Our target is a bacterial protein containing a GST N-terminal domain, and we may be looking at just one domain of it. The site spans a short helix, a stretch of strand and the neighboring loops. The binder is an antibody Fv.

Target sequence: MPKVKLHRCQFTFLHTGLDACWNAEKALRDQGIEYEVVKHNGLKKGNRPALEALSGQSKLPVIEFEDGSAYREESKDMAKRIRAGELFS

Starting Fv: VH: EVKLQESGGGLVQPGGSLKLSCATSGFNFIRFIMYWVRQTPEKRLEWVAYISNGGGAKYYPDTVKGRFTISRDNAKNTLYLQMSRLKSEDTAMYYCARGQYGSSLAYWGQGTTVTVSS VL: DIVLTQSPSSLSASLGDTITITCHASQNIENLFSWYQQKPGNIPKLLIYKASTLYTGVPSRFSGSGSGTGFTLTISSLQPEDIATYYCQQLYGRTVTFGGGTKLEIK

Backbone model:
Amino acid sequence: MPKVKLHRCQFTFLHTGLDACWNAEKALRDQGIEYEVVKHNGLKKGNRPALEALSGQSKLPVIEFEDGSAYREESKDMAKRIRAGELFS
Amino acid sequence: EVKLQESGGGLVQPGGSLKLSCATSGFNFIRFIMYWVRQTPEKRLEWVAYISNGGGAKYYPDTVKGRFTISRDNAKNTLYLQMSRLKSEDTAMYYCARGQYGSSLAYWGQGTTVTVSS
Amino acid sequence: DIVLTQSPSSLSASLGDTITITCHASQNIENLFSWYQQKPGNIPKLLIYKASTLYTGVPSRFSGSGSGTGFTLTISSLQPEDIATYYCQQLYGRTVTFGGGTKLEIK
Repeated sequence: MPKVKLHRCQFTFLHTGLDACWNAEKALRDQGIEYEVVKHNGLKKGNRPALEALSGQSKLPVIEFEDGSAYREESKDMAKRIRAGELFS
Repeated sequence: EVKLQESGGGLVQPGGSLKLSCATSGFNFIRFIMYWVRQTPEKRLEWVAYISNGGGAKYYPDTVKGRFTISRDNAKNTLYLQMSRLKSEDTAMYYCARGQYGSSLAYWGQGTTVTVSS
Repeated sequence: DIVLTQSPSSLSASLGDTITITCHASQNIENLFSWYQQKPGNIPKLLIYKASTLYTGVPSRFSGSGSGTGFTLTISSLQPEDIATYYCQQLYGRTVTFGGGTKLEIK
């Protein structure tokens, strides 16, 4: 059962350090955190009403927890928190 | 135990200012969108502001835009509402609330009363 | 701005009845919609989110339906503790709107 949902852009094949969604996803994988991907259109800005309702803003990536809460910072800061074992704290 | 506690309400004259606070505990504050909602003497519920979990995005209805500012201190687990140029129409019970499930306000504080009267 | 038109504004019913409360949105808000109960003297409580999902601890006699612009709260087998004002709410994109409320009385 996934611990989190990772809301990310649809281009899941881009695995570079410049890809904000990949930065967060790689950190989840590296820490062995079980997650489910929820894809969003990466080419359309500002048209994400469900993401805005979830996180109060429209940028990706966003991590959704089982309690219905959400978390977003800049992706490298998110990755740092995940690798520090602090995502659930 | 999730707890939300508002403070800072009171009686002010039209044109005055107040700053409301909402102390929170029992949950990871940075994970949640936070809201200010007011209930008028006529029992209408009106949203007055919300702020993204990281604090980078803030939203207001036109009725308070430019007069009210929402902010959060994630290190102190505290939400704020700075109110300026208050009008009689701003008289209400002010609640802080925690967003959950992408569309809902699952937890509310007990409220703090703001009365704007000459 | 998104307007929610909630009806009726007040309602009187007998114990055991089934009642409905409706809320109409001035534009498509998908399922980004919730219902609240406020008992006299109390703070609002979440009943239903995402139009039809019961919040934890809410009795199954409450149900929500609808999407887009039309939404319905149904309360079956009315109980004395259901005396309250009910509010609908939308959170579409960057705005939040509440309906005007429905005051429910039970004989």

Everything we say about structures and binding comes from computation, not measurement. Binder residues carry HC or LC, for heavy or light chain, and are numbered sequentially along each chain. Residues without a prefix belong to the target.

At the outset, the light chain meets the helix at P49, E52 and A53, while the heavy chain covers L54 to G56, F65 and D67 to A70. Each step changes the template, our best design so far.

## Step 1: HC G102Q

Predicted binding strength for HC G102Q seems level with the template. This CDR-H3 glycine only grazes A53, L54 and G68. Glutamine packs against the first two, but LC R94 stops packing on E52, so the changes may offset each other.

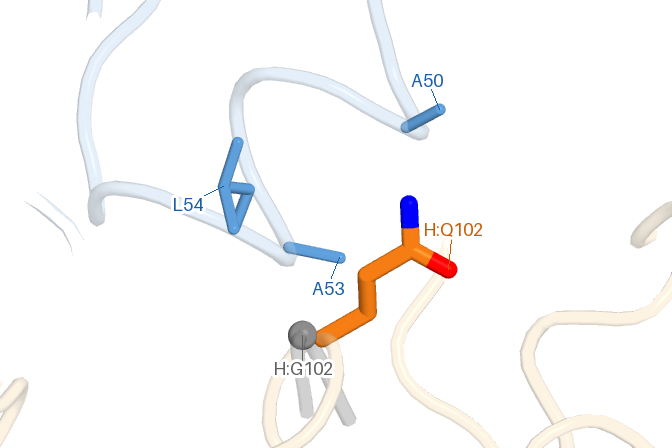
HC G102Q beside target A50, A53 and L54, with the old side chain in gray, the new one in orange and target residues in blue. In every panel, a dashed line is a polar contact in that particular model; the text follows the consensus of the predictions, so the two can differ.

## Step 2: HC F32S

With HC F32S, we get a weaker predicted hit than the template. The CDR-H1 phenylalanine rests on S69, whereas the serine cannot be placed with confidence. A small polar residue may support this loop poorly, though that is only a guess.

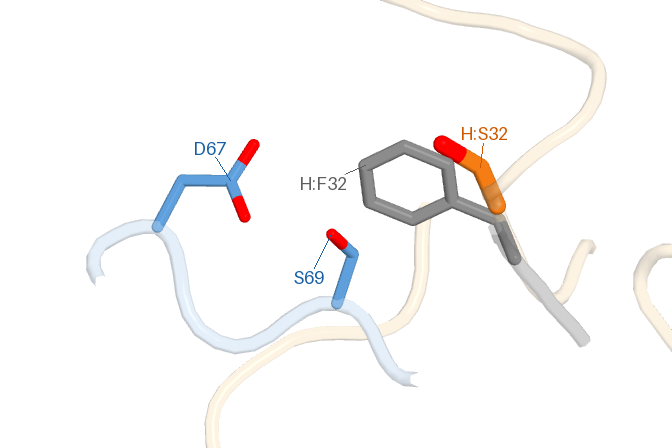
HC F32S with target D67 and S69.

## Step 3: HC G99A

For HC G99A, the computed binding call is essentially unchanged. Neither residue at this CDR-H3 position holds a steady target contact. Nearby, HC S103 gains hydrogen bonds and packing with A53, while LC L32 and LC L91 let go of it. A53 changes partners without an evident benefit.

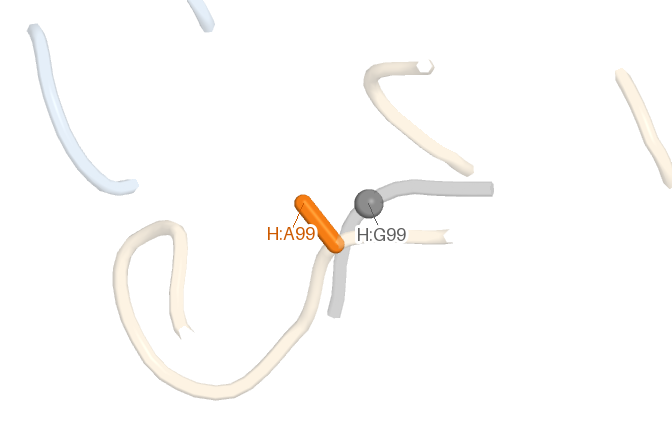
HC G99A, with no target residue close enough to be drawn.

## Step 4: HC Y59H

Against the template, HC Y59H likely ties on predicted binding. In CDR-H2, tyrosine brushes G56 and Q57, while histidine hydrogen-bonds to the G56 backbone. HC S103 again engages A53, but LC L32 leaves it, and HC Y101 loses its D67 packing and G68 hydrogen bond. The gains and losses appear to balance.

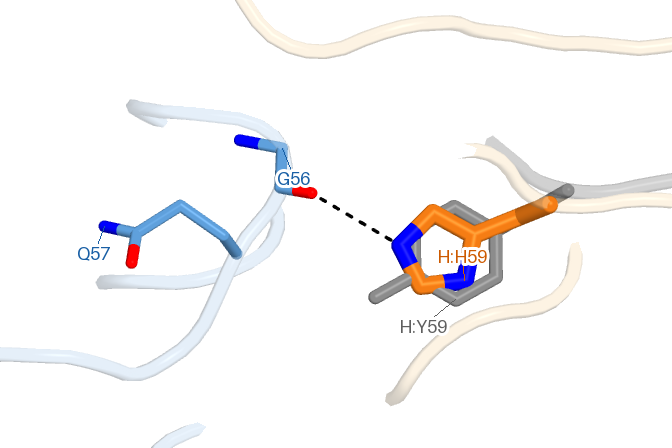
HC Y59H near target G56 and Q57.

## Step 5: LC V96R

Modelled binding for LC V96R seems stronger than for the template. Valine in CDR-L3 has no steady target contact, but the longer arginine donates a hydrogen bond to the E52 backbone. HC S103 takes over A53 from LC L32 and LC L91, and LC R94 loses its E52 packing.

We have seen those surrounding shifts in ties, so the arginine's own bond is the more plausible source of the gain. We carry LC V96R forward.

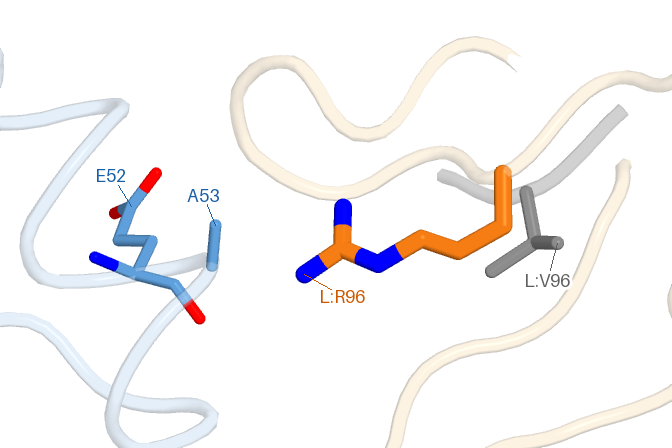
LC V96R beside target E52 and A53.

## Step 6: HC I33Y

The binder with HC I33Y is a far weaker predicted hit. Isoleucine in CDR-H1 packs against S55 and G56, and tyrosine finds no reliable placement. Glycine lets a partner approach the backbone closely, so there may be no room here for a long aromatic side chain.

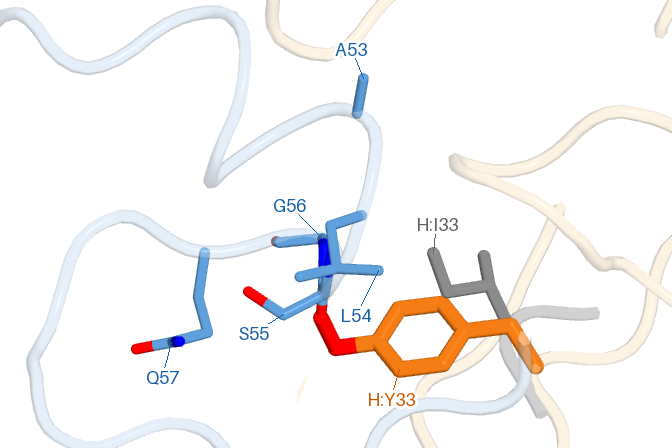
HC I33Y with target A53 through Q57.

## Step 7: LC L32S

For LC L32S, the computed call is weakened binding. This CDR-L1 leucine now lies against P49 and A50, and serine keeps neither contact, though LC R94 regains its E52 packing. Proline and alanine offer a nonpolar surface that serine is probably too short and polar to cover.

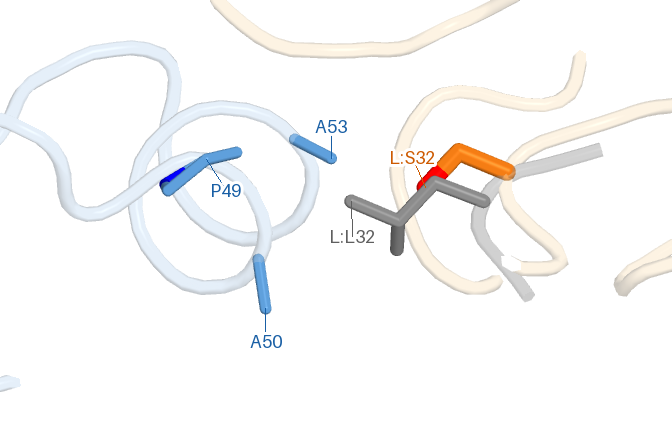
LC L32S near target P49, A50 and A53.

## Step 8: LC L32Y

In the predictions, LC L32Y likely draws with the template. Tyrosine keeps leucine's packing on P49 and A50, reaches A53 and hydrogen-bonds to the A50 backbone. LC R94 again packs on E52. Covering the original patch seems sufficient, and we keep leucine.

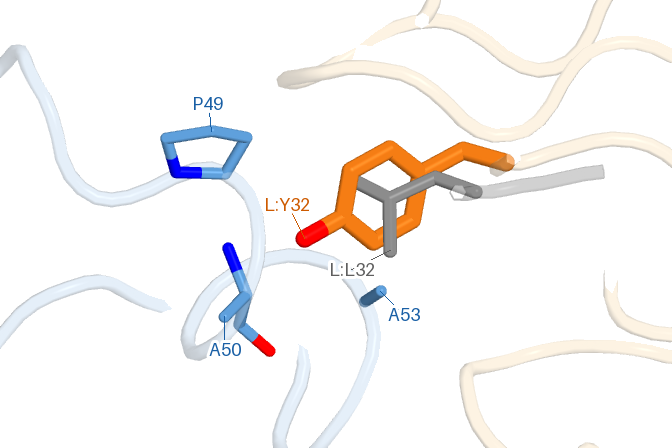
LC L32Y with target P49, A50 and A53.

## Step 9: HC R31Y

Predicted binding strength for HC R31Y seems higher than for the template. In CDR-H1, arginine packs on F65 and S69, forms a salt bridge with D67, and hydrogen-bonds to the backbones of A70, L87 and F88.

Tyrosine retains the F65 packing and the A70 and L87 bonds, gives up the rest, and adds packing on Y71 and L87. A ring among these aromatic and aliphatic side chains is apparently worth more than the salt bridge. HC R31Y joins LC V96R in the template.

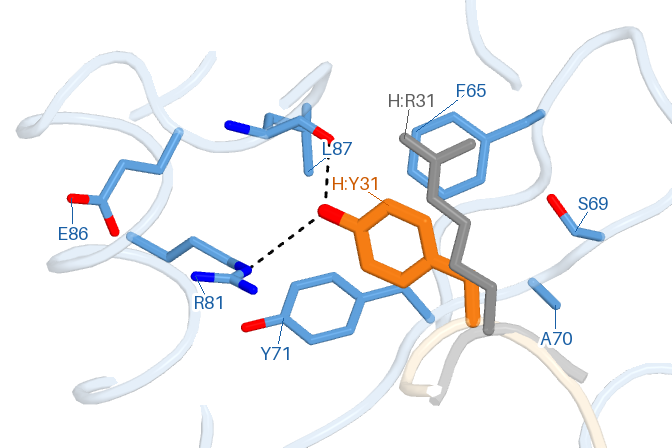
HC R31Y among target residues including F65, A70, Y71 and L87.

## Step 10: HC Y101G

With HC Y101G, we have a much weaker predicted hit. The CDR-H3 tyrosine packs on D67 and G68 and makes a backbone hydrogen bond with G68. Glycine only skims G68, and HC Q100 loses its packing there too. Removing the ring takes away contact surface and probably loosens the loop.

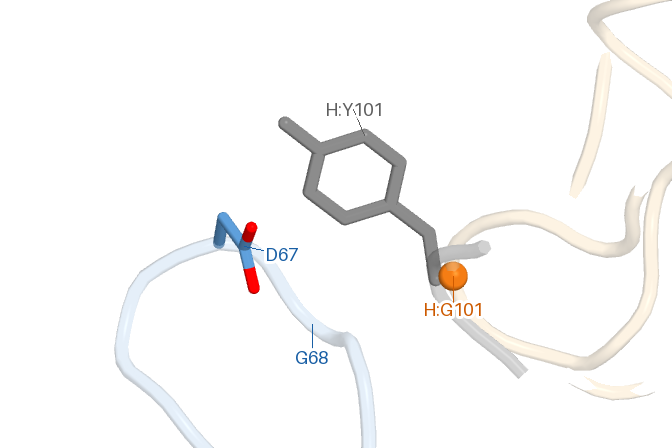
HC Y101G beside target D67 and G68.

## Step 11: HC Y31W

For HC Y31W, the computed binding call is sharply weakened. Tryptophan keeps F65, Y71 and the A70 backbone bond, and reaches R81, while HC A57 picks up Q57. But both the packing and the hydrogen bond with L87 disappear. Being aromatic is evidently not enough, and tyrosine's shape and hydroxyl may be what secure L87.

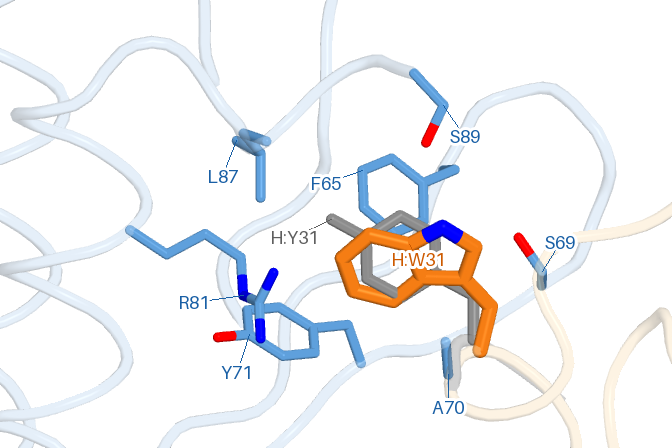
HC Y31W among target residues including F65, Y71, R81 and L87.

## Step 12: LC Y92F

Against the template, LC Y92F is expected to tie on binding. Both rings pack on P49 from CDR-L3, which suggests that the hydroxyl contributes little here. The template keeps its tyrosine.

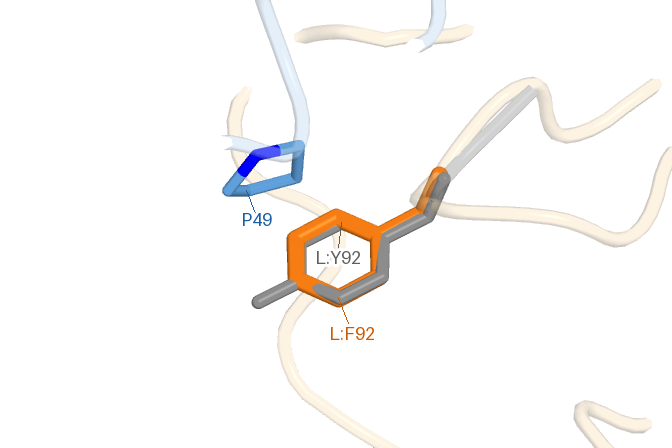
LC Y92F beside target P49.

## Step 13: LC L32W

Modelled binding for LC L32W seems weaker than for the template. Leucine packs on P49 and A50, while tryptophan packs on A50 and A53. Notice the pattern: leucine and tyrosine touch P49 and fare alike, whereas serine and tryptophan miss it and fall behind. Contact with the proline appears to matter more than size.

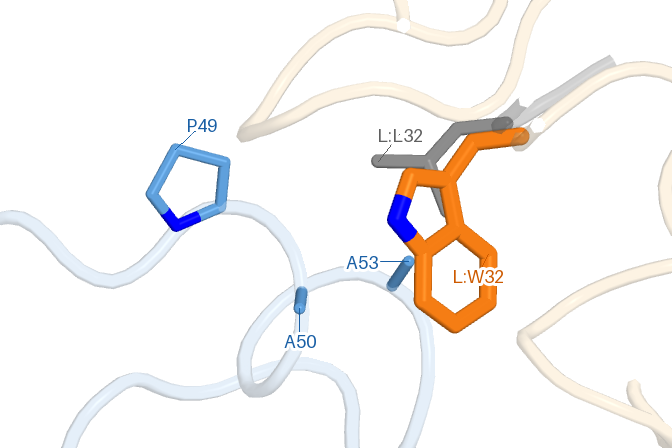
LC L32W near target P49, A50 and A53.

## Step 14: HC F32T

The binder with HC F32T is a comparable predicted hit. Threonine loses phenylalanine's S69 packing and only grazes A70. Elsewhere, HC R98 gains a salt bridge with D67, and HC S52 loses Q57.

So the ring is not indispensable in this template. The salt bridge may compensate, but serine was tried on an earlier template, and the contacts do not settle why it fared worse. We keep phenylalanine.

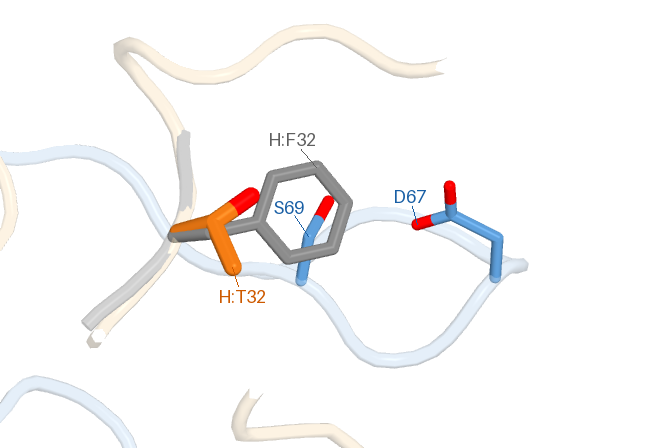
HC F32T with target D67 and S69.

## Step 15: HC N53T

For HC N53T, the computed call is improved binding. Asparagine in CDR-H2 hydrogen-bonds to the A70 backbone. Threonine keeps that link, adds bonds to the backbones of S55 and R72, and packs on S55 and A70.

Around it, HC I30 gains E73, HC Y31 gains R81 and HC Y50 gains G56, although LC L32 loses A50. The compact side chain, offering both hydroxyl and methyl, probably lets the heavy chain settle closer. We carry this substitution forward.

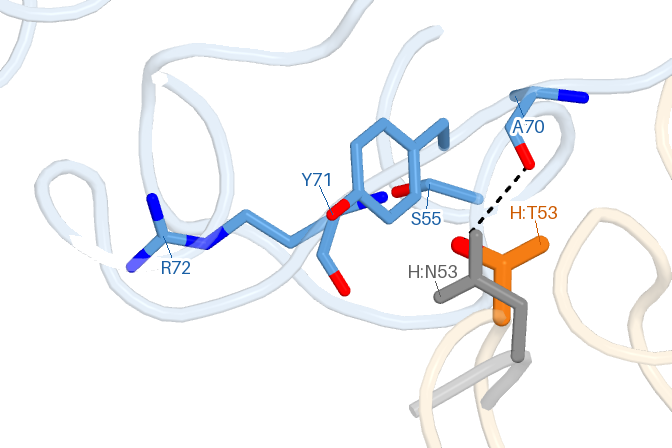
HC N53T with target S55, A70, Y71 and R72.

## Step 16: HC Y31I

Against the template, HC Y31I likely loses heavily on predicted binding. Isoleucine still packs on F65 and Y71 and adds S69, but it gives up tyrosine's packing on R81 and L87 and the hydrogen bonds to A70, R81 and L87. New contacts of HC N28 with S89 and HC I30 with R81 do not make up for it. As with tryptophan, the setback accompanies losing L87, which arginine and tyrosine both reach.

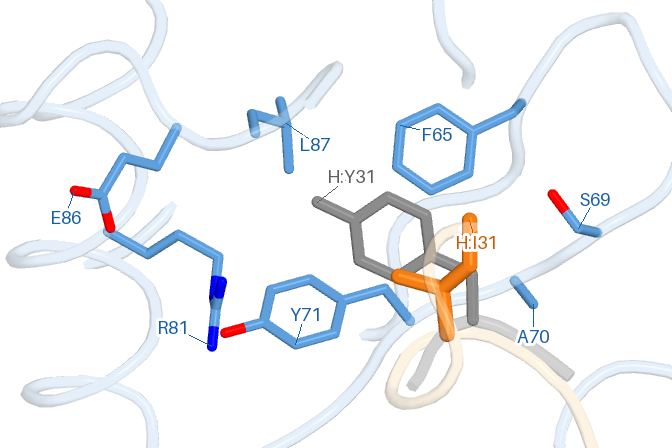
HC Y31I among target residues including F65, S69, Y71, R81 and L87.

## What the target wants

Our best design is HC R31Y + HC N53T + LC V96R. It is predicted to bind far better than the starting Fv, with a confidently modelled interface.

Final Fv: VH: EVKLQESGGGLVQPGGSLKLSCATSGFNFIYFIMYWVRQTPEKRLEWVAYISTGGGAKYYPDTVKGRFTISRDNAKNTLYLQMSRLKSEDTAMYYCARGQYGSSLAYWGQGTTVTVSS VL: DIVLTQSPSSLSASLGDTITITCHASQNIENLFSWYQQKPGNIPKLLIYKASTLYTGVPSRFSGSGSGTGFTLTISSLQPEDIATYYCQQLYGRTRTFGGGTKLEIK

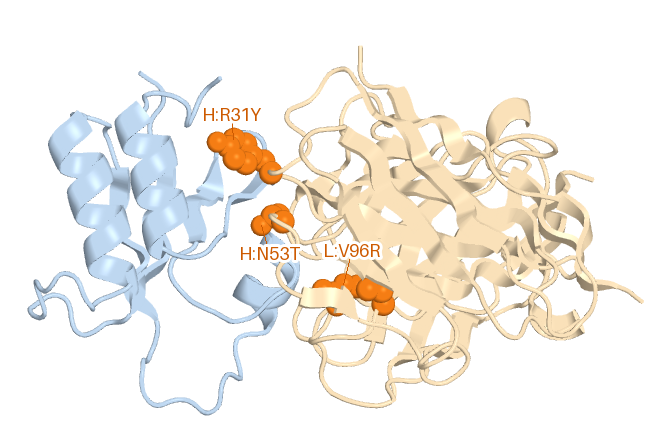
The whole final complex, with the target in pale blue, the binder in pale orange and the side chains that differ from the start as orange spheres.

The predictions favor a binder that pairs well-fitted packing with hydrogen bonds to the target's backbone. At HC 31 they favor tyrosine, which lies against F65 and Y71 while reaching R81 and L87. At HC 53 they favor threonine, bridging S55, A70 and R72, and at LC 96 an arginine long enough to reach the E52 backbone.

They also favor keeping tyrosine at HC 101 over D67 and G68, and isoleucine at HC 33 against S55 and G56. P49 is well served by leucine or tyrosine at LC 32 and by tyrosine or phenylalanine at LC 92.

What they disfavor is tryptophan or isoleucine at HC 31, tyrosine at HC 33, glycine at HC 101, serine at either position 32, and tryptophan at LC 32. The substitutions tried at HC 59, HC 99 and HC 102 make little predicted difference, a reminder that a new contact alone need not make a better design.